An exposed phenylalanine, set on a strand among arginines and acidic residues, marked the binding site on the target, a RimL family acetyltransferase. All structures here were modeled, and the effects on binding are estimates that no experiment has tested.

Target sequence: MPGPTFQSGERVSLRPVEEDDLDAFARARSDPDLRVPLCLDTQQNREALEEFHEETISGGDGRWFVVSADEATVGAVMFPDLREGDGVADLAYWILPEHQGEGFGREAVSLLLEYGFEELRLHRVRADCLATNDASRGLLESLGFSREGRFREAVFQNGTYVDTLRYGLLESEWRDR

Starting minibinder, 77 residues: GFPVNETVLIEPYEFLYFIGIKEPKRLLKKNPRVEVLILEIDGDIADVDIKVFVGDKVVEKFTGYMRLDILMEIVKQ

Predicted complex (target, then binder):
Amino acid sequence: MPGPTFQSGERVSLRPVEEDDLDAFARARSDPDLRVPLCLDTQQNREALEEFHEETISGGDGRWFVVSADEATVGAVMFPDLREGDGVADLAYWILPEHQGEGFGREAVSLLLEYGFEELRLHRVRADCLATNDASRGLLESLGFSREGRFREAVFQNGTYVDTLRYGLLESEWRDR
Amino acid sequence: GFPVNETVLIEPYEFLYFIGIKEPKRLLKKNPRVEVLILEIDGDIADVDIKVFVGDKVVEKFTGYMRLDILMEIVKQ
């Protein structure tokens, strides 16, 4: 049973993560095209996912949403580690492979950013991606994120070390776009 | 500005998150020390070597570049 709509855009909506949504999270943790760029290395059985939902998604300090389009679950967007006292959040997101390339990720992240800056009073949102992840780089830059750094051979991926990119977006930059 | 080829000590809290340390809260409990060596400044970009110490042991190392204004903002904290 999907949760009630939290925020709506033109084609996507954000909803709370319910137990019925955990199959989509299981896919993100098992599909190499999603798991590896997200650095997801937790256990993948059902018991571990239910604990993750209870302790991290529902019980933690973050904000986690399912992305829906036409009543289908197409992905997730989140601030997994929200530092409210500092007004800073880290952004993460994924779109299921069969729904990629349609602009859903950009729209969903834009909705999350609106929530973060307008309702959570964030000063800064940060995002990381692998240097090899052209899609995430393009999405972040299209939303006004600025590249703040690059760290060489910082993450191990598929038998090799790859560079990571650091992006940031200030509240003032978001409002001026 | 930061002196080139000199090590700068940086308060670890925000910097560990910026450089993407895995499990930064766990590392913070060990009272780490962050040293940043500025190798070169080219316009708005600093080439950096970063070492994270616990006691006398280097526990993390990073090399790369970052925007100078971001580095200055973190240091002023």
């Amino acid at each position: 049973m999907p949760g009630p709509t939290f925020q709506s855009g033109e084609r996507v909506s954000l909803r709370p993560v319910e137990e019925d949504d955990l199959d989509a999270f299981a896919r993100a943790r098992s599909d190499p095209d999603l798991r590896v760029p997200l650095c997801l290395d937790t256990q993948q059985n059902r018991e571990a996912l239910e604990e993750f939902h209870e302790e991290t998604i529902s019980g933690g300090d973050g904000r986690w949403f399912v992305v829906s389009a036409d009543e289908a679950t197409v992905g997730a967007v989140m601030f997994p580690d929200l530092r409210e006292g500092d007004g800073v959040a880290d952004l993460a997101y994924w779109i299921l492979p069969e729904h990629q390339g349609e602009g859903f990720g950009r729209e969903a992240v834009s909705l999350l950013l609106e929530y973060g800056f307008e309702e959570l009073r964030l000063h800064r949102v940060r995002a990381d991606c692998l240097a090899t992840n052209d899609a995430s780089r393009g999405l972040l830059e299209s939303l006004g994120f600025s590249r703040e750094g690059r760290f060489r051979e910082a993450v191990f991926q598929n038998g090799t070390y790859v560079d990571t990119l650091r992006y940031g977006l200030l509240e003032s930059e978001w409002r001026d776009r | 500005g930061f002196p080139v080829n000199e090590t700068v000590l940086i308060e670890p809290y925000e910097f560990l998150y910026f450089i993407g340390i895995k499990e930064p809260k766990r590392l913070l409990k060990k009272n780490p020390r962050v040293e940043v060596l500025i190798l070169e400044i080219d316009g708005d970009i600093a080439d950096v070597d970063i070492k994270v110490f616990v006691g006398d042991k280097v526990v993390e190392k990073f090399t790369g570049y970052m925007r100078l204004d971001i580095l200055m903002e973190i240091v002023k904290q």

That phenylalanine, target F151, was surrounded by binder F18 and I19 from helix 1, I50 from strand 3 and F62 from strand 4. Strand 4 also paired with the target backbone from E148 to R152, while helix 1 reached target R83, R126 and R166. Each trial mutated the running best, initially this starting binder.

## Trial 1: G64E/I70N

Binder G64, in strand 4, lay lightly against target R150, F151 and R152, and I70, in helix 3, rested on target E148. Replacing both was predicted to diminish binding greatly. The variant could not be placed reliably. Crowding at the glycine or loss of the isoleucine's packing could have been responsible.

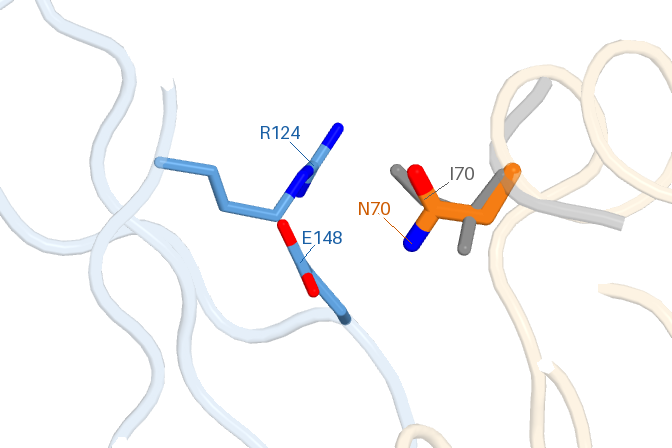
I70N laid onto the earlier design's pose, with the old side chain gray, the new one orange, and target R124 and E148 blue. Throughout, dashed lines are the polar contacts of just the one model drawn; a bond that most other predictions lack is treated as absent in the text.

## Trial 2: R67A

R67A shortened a strand 4 residue that shared a backbone hydrogen bond with target E148 and packed against it. The variant scored below the running best, with no dependable pose. Alanine can make the same backbone bond, so the long, positive side chain probably contributed beside the glutamate.

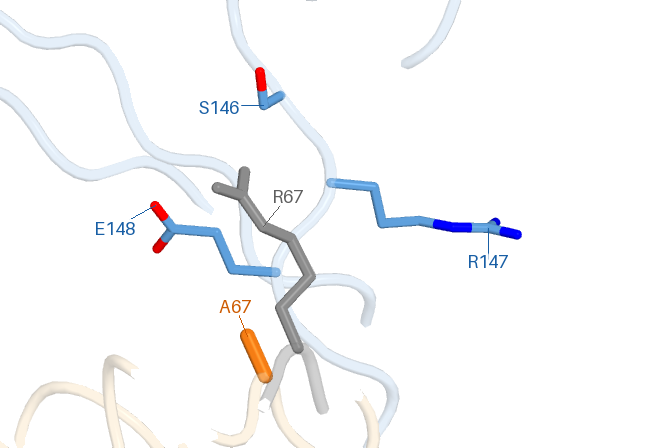
R67A beside target S146, R147 and E148.

## Trial 3: I70K

I70K put a positive charge in place of the isoleucine lying on target E148. Predicted affinity was far lower, and the binding geometry was uncertain. Although lysine might have paired with the glutamate, the position seemed to prefer nonpolar packing, and nearby target R124 may have repelled the charge.

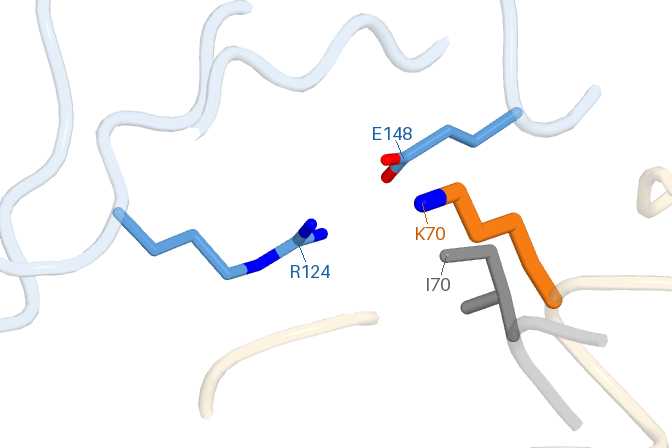
I70K with target R124 and E148.

## Trial 4: E14D/I19W

In binder helix 1, E14 formed salt bridges with target R83 and R126, close to the like charge of D86. Binder I19 touched target F151 and hydrogen-bonded through its backbone to R166. The double mutant was predicted to bind more weakly and had no clear placement. Aspartate may have fallen short of the arginines, or tryptophan may have been too large.

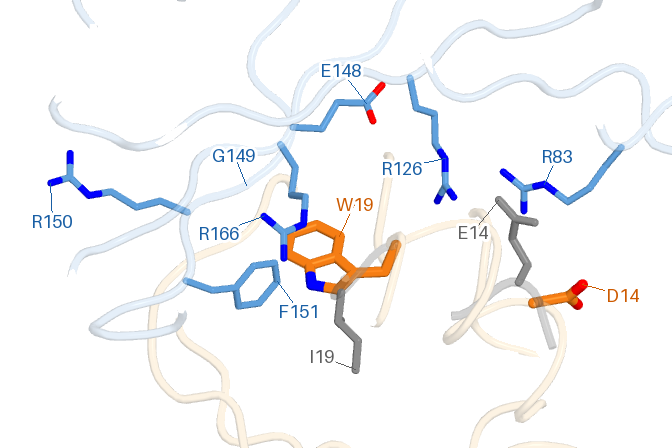
E14D/I19W laid onto the earlier pose, near target R83, R126, F151 and R166.

## Trial 5: Y13H/I74F

Binder Y13, in a loop, hydrogen-bonded to target D86, whereas I74, in helix 3, had no steady target contact. Together the mutations were predicted to boost binding greatly, and the variant became the running best.

H13 only grazed target R83 and D86, as F74 did target R126. Elsewhere, binder E14 gained packing against target V88, and binder Y17 gained a hydrogen bond to target D81. Helix 1 may have seated better, but neither mutation could be credited alone.

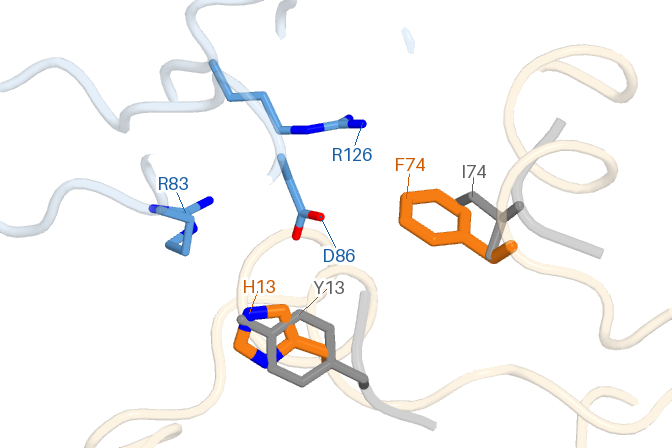
Y13H/I74F with target R83, D86 and R126.

## Trial 6: T63M

T63M altered a strand 4 residue whose backbone paired with that of target R152. It scored far below the running best and yielded no trustworthy complex. Threonine's branched side chain favors strand geometry, which methionine may have supported less well.

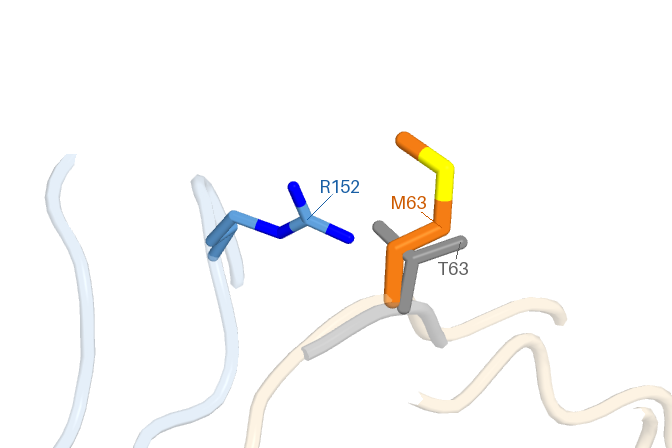
T63M next to target R152.

## Trial 7: T63D

The same threonine opposite target R152 was changed to aspartate. Predicted affinity was much lower, and the pose was unresolved. Aspartate is a poor strand former, so weakened backbone pairing plausibly outweighed any attraction to the arginine.

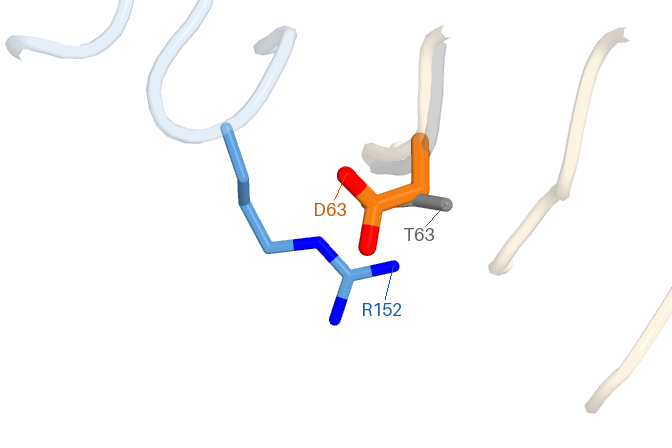
T63D next to target R152.

## Trial 8: F18N

Binder F18 lay against target E148, F151 and R166, and its backbone hydrogen-bonded to R166. With asparagine there, the binder was predicted to bind far more weakly. No reliable pose emerged, but a small polar group probably could not replace the ring's broad contact with the target's phenylalanine and neighboring side chains.

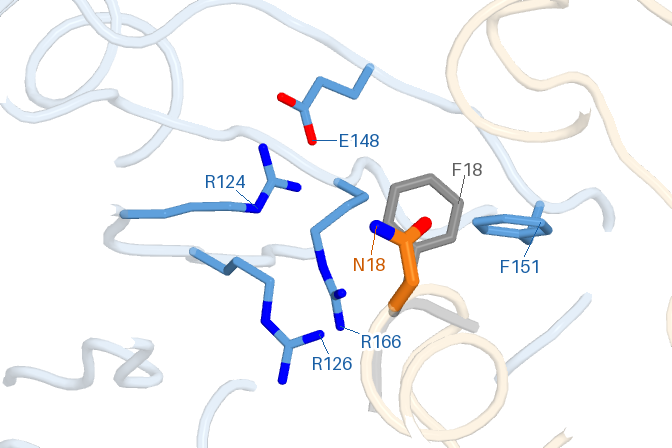
F18N among target R126, E148, F151 and R166.

## Trial 9: E73Y

In the running best, E73 of helix 3 formed a salt bridge with target R124. E73Y was predicted to diminish binding sharply, and it left the binder's position in doubt. Loss of the charge pair was a likely cause, perhaps compounded by the ring's bulk.

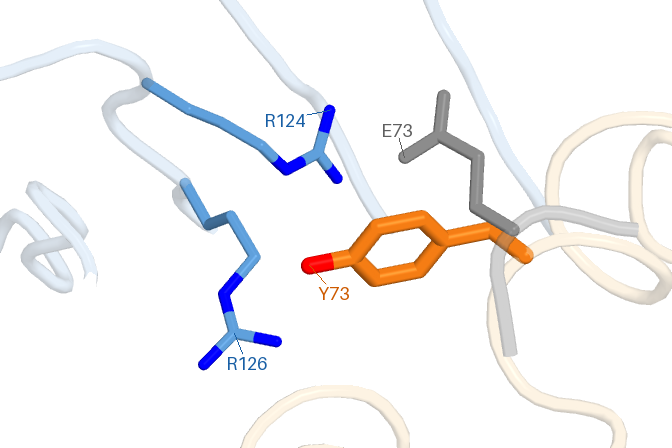
E73Y near target R124 and R126.

## Trial 10: Y17K/I19Y

Two helix 1 residues changed: Y17, which hydrogen-bonded to target D81 and leaned on D81 and R83, and I19, which contacted target F151 and R166. The pair scored well below the running best, and its contacts could not be assigned. Lysine may have been repelled by target R83, or tyrosine may have crowded F151.

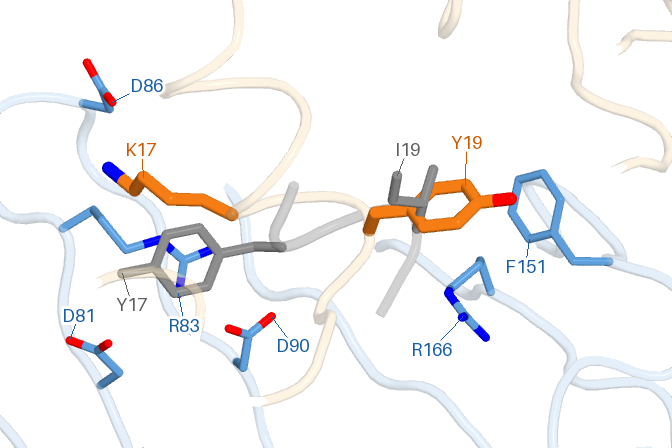
Y17K/I19Y laid onto the earlier pose, with target D81, R83, F151 and R166.

## Trial 11: Y17R

Y17R alone replaced the tyrosine lying across target D81 and R83. Predicted affinity was lower. The arginine still packed against both and made a salt bridge with D81, but it brought a positive charge close to R83. Binder K25 lost its own salt bridge to target D81, and binder E14 lost packing against target R83, so the new charge pair apparently came at the expense of existing contacts.

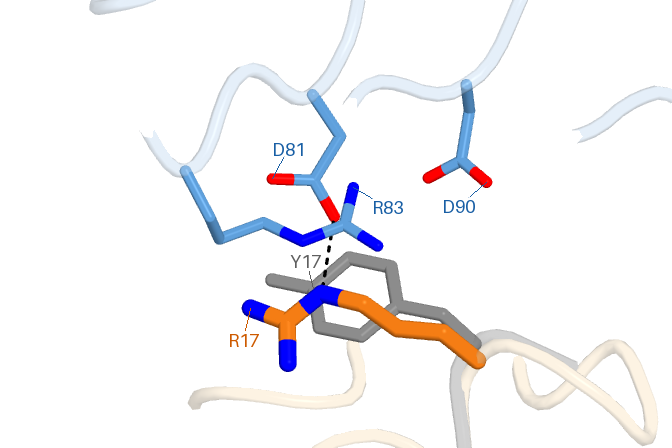
Y17R with target D81, R83 and D90.

## Trial 12: G20L

Binder G20, in the loop after helix 1, made only glancing contact with target R166. The leucine variant was predicted to bind much more weakly and lacked a credible pose. The turn may have needed backbone angles that suit glycine, or had no room for a side chain.

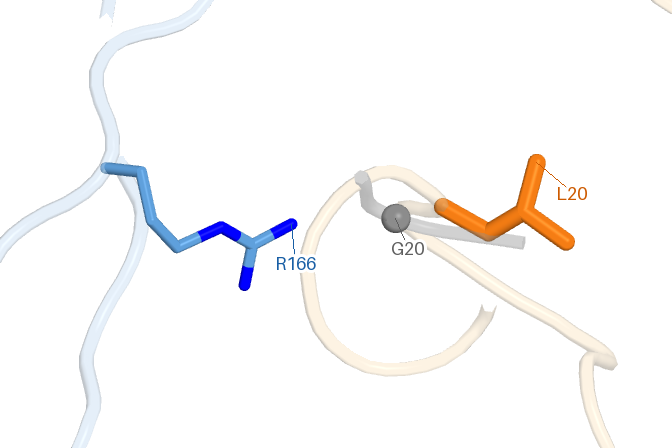
G20L beside target R166.

## Trial 13: F62K

F62K exchanged a strand 4 ring, packed against target F151 and A154, for a flexible, charged chain. It scored above the running best and was carried forward. K62 only brushed target A154, while binder D47 gained a salt bridge with target R152. That pair may have more than compensated for the ring, particularly as other binder residues still covered target F151.

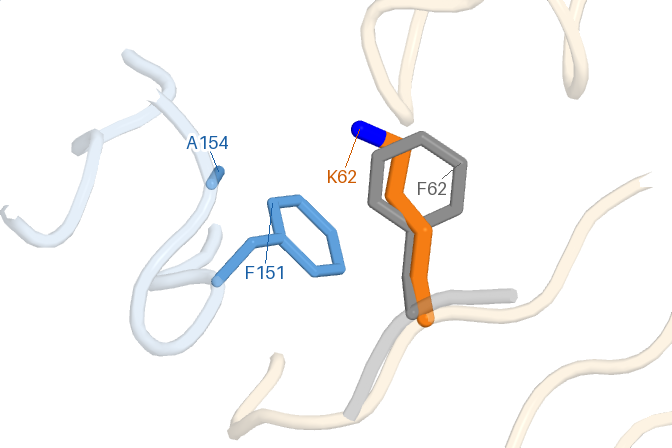
F62K with target F151 and A154.

## Trial 14: E73D

E73D kept the charge of the glutamate bridging to target R124 but shortened it by one carbon. The mutation was predicted to diminish binding. D73 scarcely reached the arginine and the salt bridge disappeared, suggesting that length mattered here along with charge.

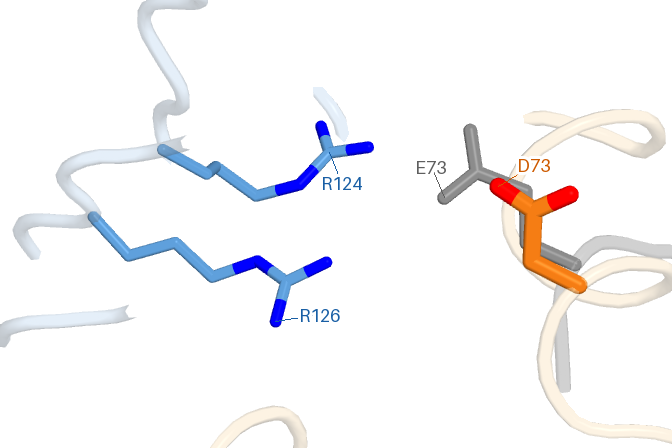
E73D near target R124 and R126.

## Trial 15: Y17R/R67K

Binder Y17 contacted target D81 and R83, and by this stage its backbone hydrogen-bonded to R166. Binder R67 paired with the backbone of target E148. With both mutated, predicted affinity was far lower.

K67 kept the backbone bond and lay against target E148. R17 again bridged to target D81 beside the like charge of R83, and binder E14 lost its contact with target V88. Given the earlier Y17R result, that mutation probably contributed, but the contacts did not explain the larger drop.

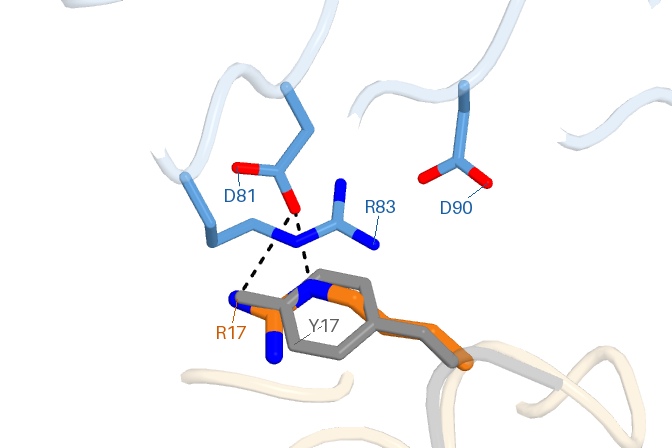
The Y17R mutation with target D81, R83 and D90.

## Trial 16: Y17W

Y17W placed a larger aromatic group where tyrosine met target D81 and R83. The variant scored far below the running best, with no settled binding mode. Together with the arginine variants, this suggested a preference for a neutral ring of tyrosine's size, with a hydroxyl available to target D81.

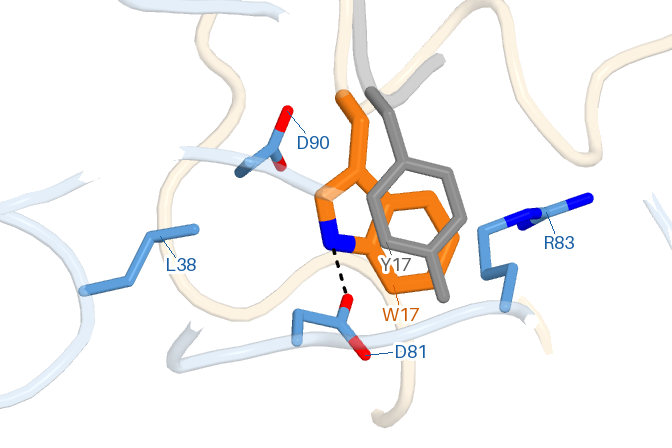
Y17W among target L38, D81, R83 and D90.

## Trial 17: Y65E

Binder Y65, in strand 4, shared a backbone hydrogen bond with target R150. The glutamate variant was predicted to bind more tightly and became the running best. E65 retained that bond and added no new contact to explain the gain. Longer-range attraction to target R150 and R152 was one possibility.

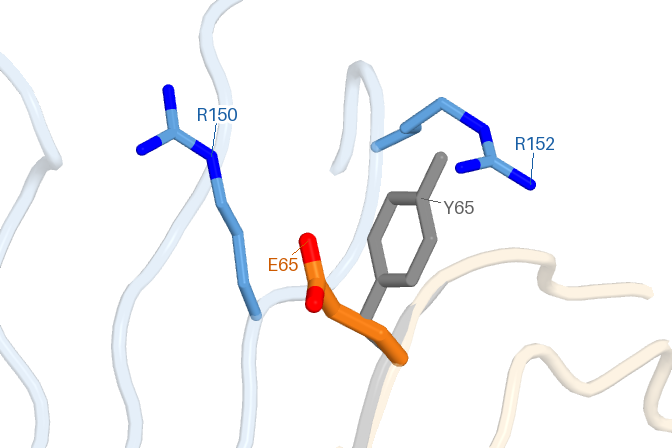
Y65E beside target R150 and R152.

## The final design

The best design overall carried Y13H/F62K/Y65E/I74F. It scored far above the starting binder, and its interface was modeled with confidence.

Final sequence: GFPVNETVLIEPHEFLYFIGIKEPKRLLKKNPRVEVLILEIDGDIADVDIKVFVGDKVVEKKTGEMRLDILMEFVKQ

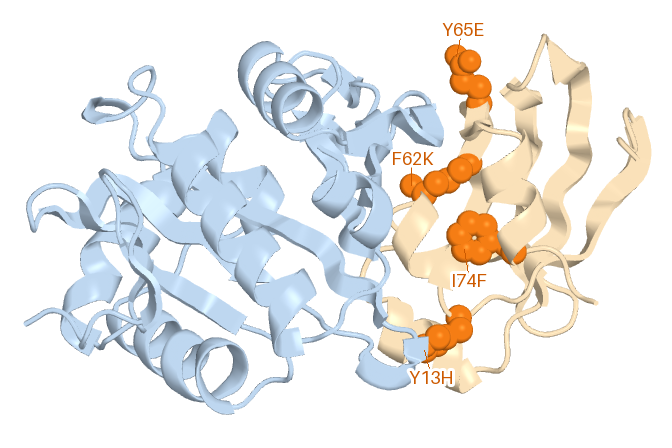
The final complex, with the target pale blue, the binder pale orange and the side chains that differ from the start as orange spheres.

The predictions favored a binder that paired a strand with the target while covering F151 with nonpolar side chains. Binder T63, E65 and R67 made the backbone bonds to target R152, R150 and E148, respectively. Threonine was preferred at 63, glutamate over tyrosine at 65, and arginine over alanine at 67. Binder F18, I19 and I50 covered target F151, with the clearest evidence for the ring at 18, and nonpolar I70 lay on target E148. At binder position 62, lysine was favored over another ring.

Around this core, the favored polar residues matched their partners in reach and chemistry: binder Y17 with target D81, E14 with target R83, and E73 with target R124. In the final model, binder H13 also hydrogen-bonded to target D86, although H13 and F74 were supported only as a pair. Two binder lysines that were never varied added salt bridges, K22 to target D41 and K25 to target D61 and D81.

The predictions disfavored a small polar residue at binder position 18, leucine in place of G20, methionine or aspartate at 63, tryptophan at 17, and a shorter acid or an aromatic ring at 73. Larger residues at 19 and 64 and a shorter acid at 14 were suspect, but appeared only in double mutants. Positive charges at 17 and 70 were also disfavored, plausibly because the target acid facing each position had an arginine close by.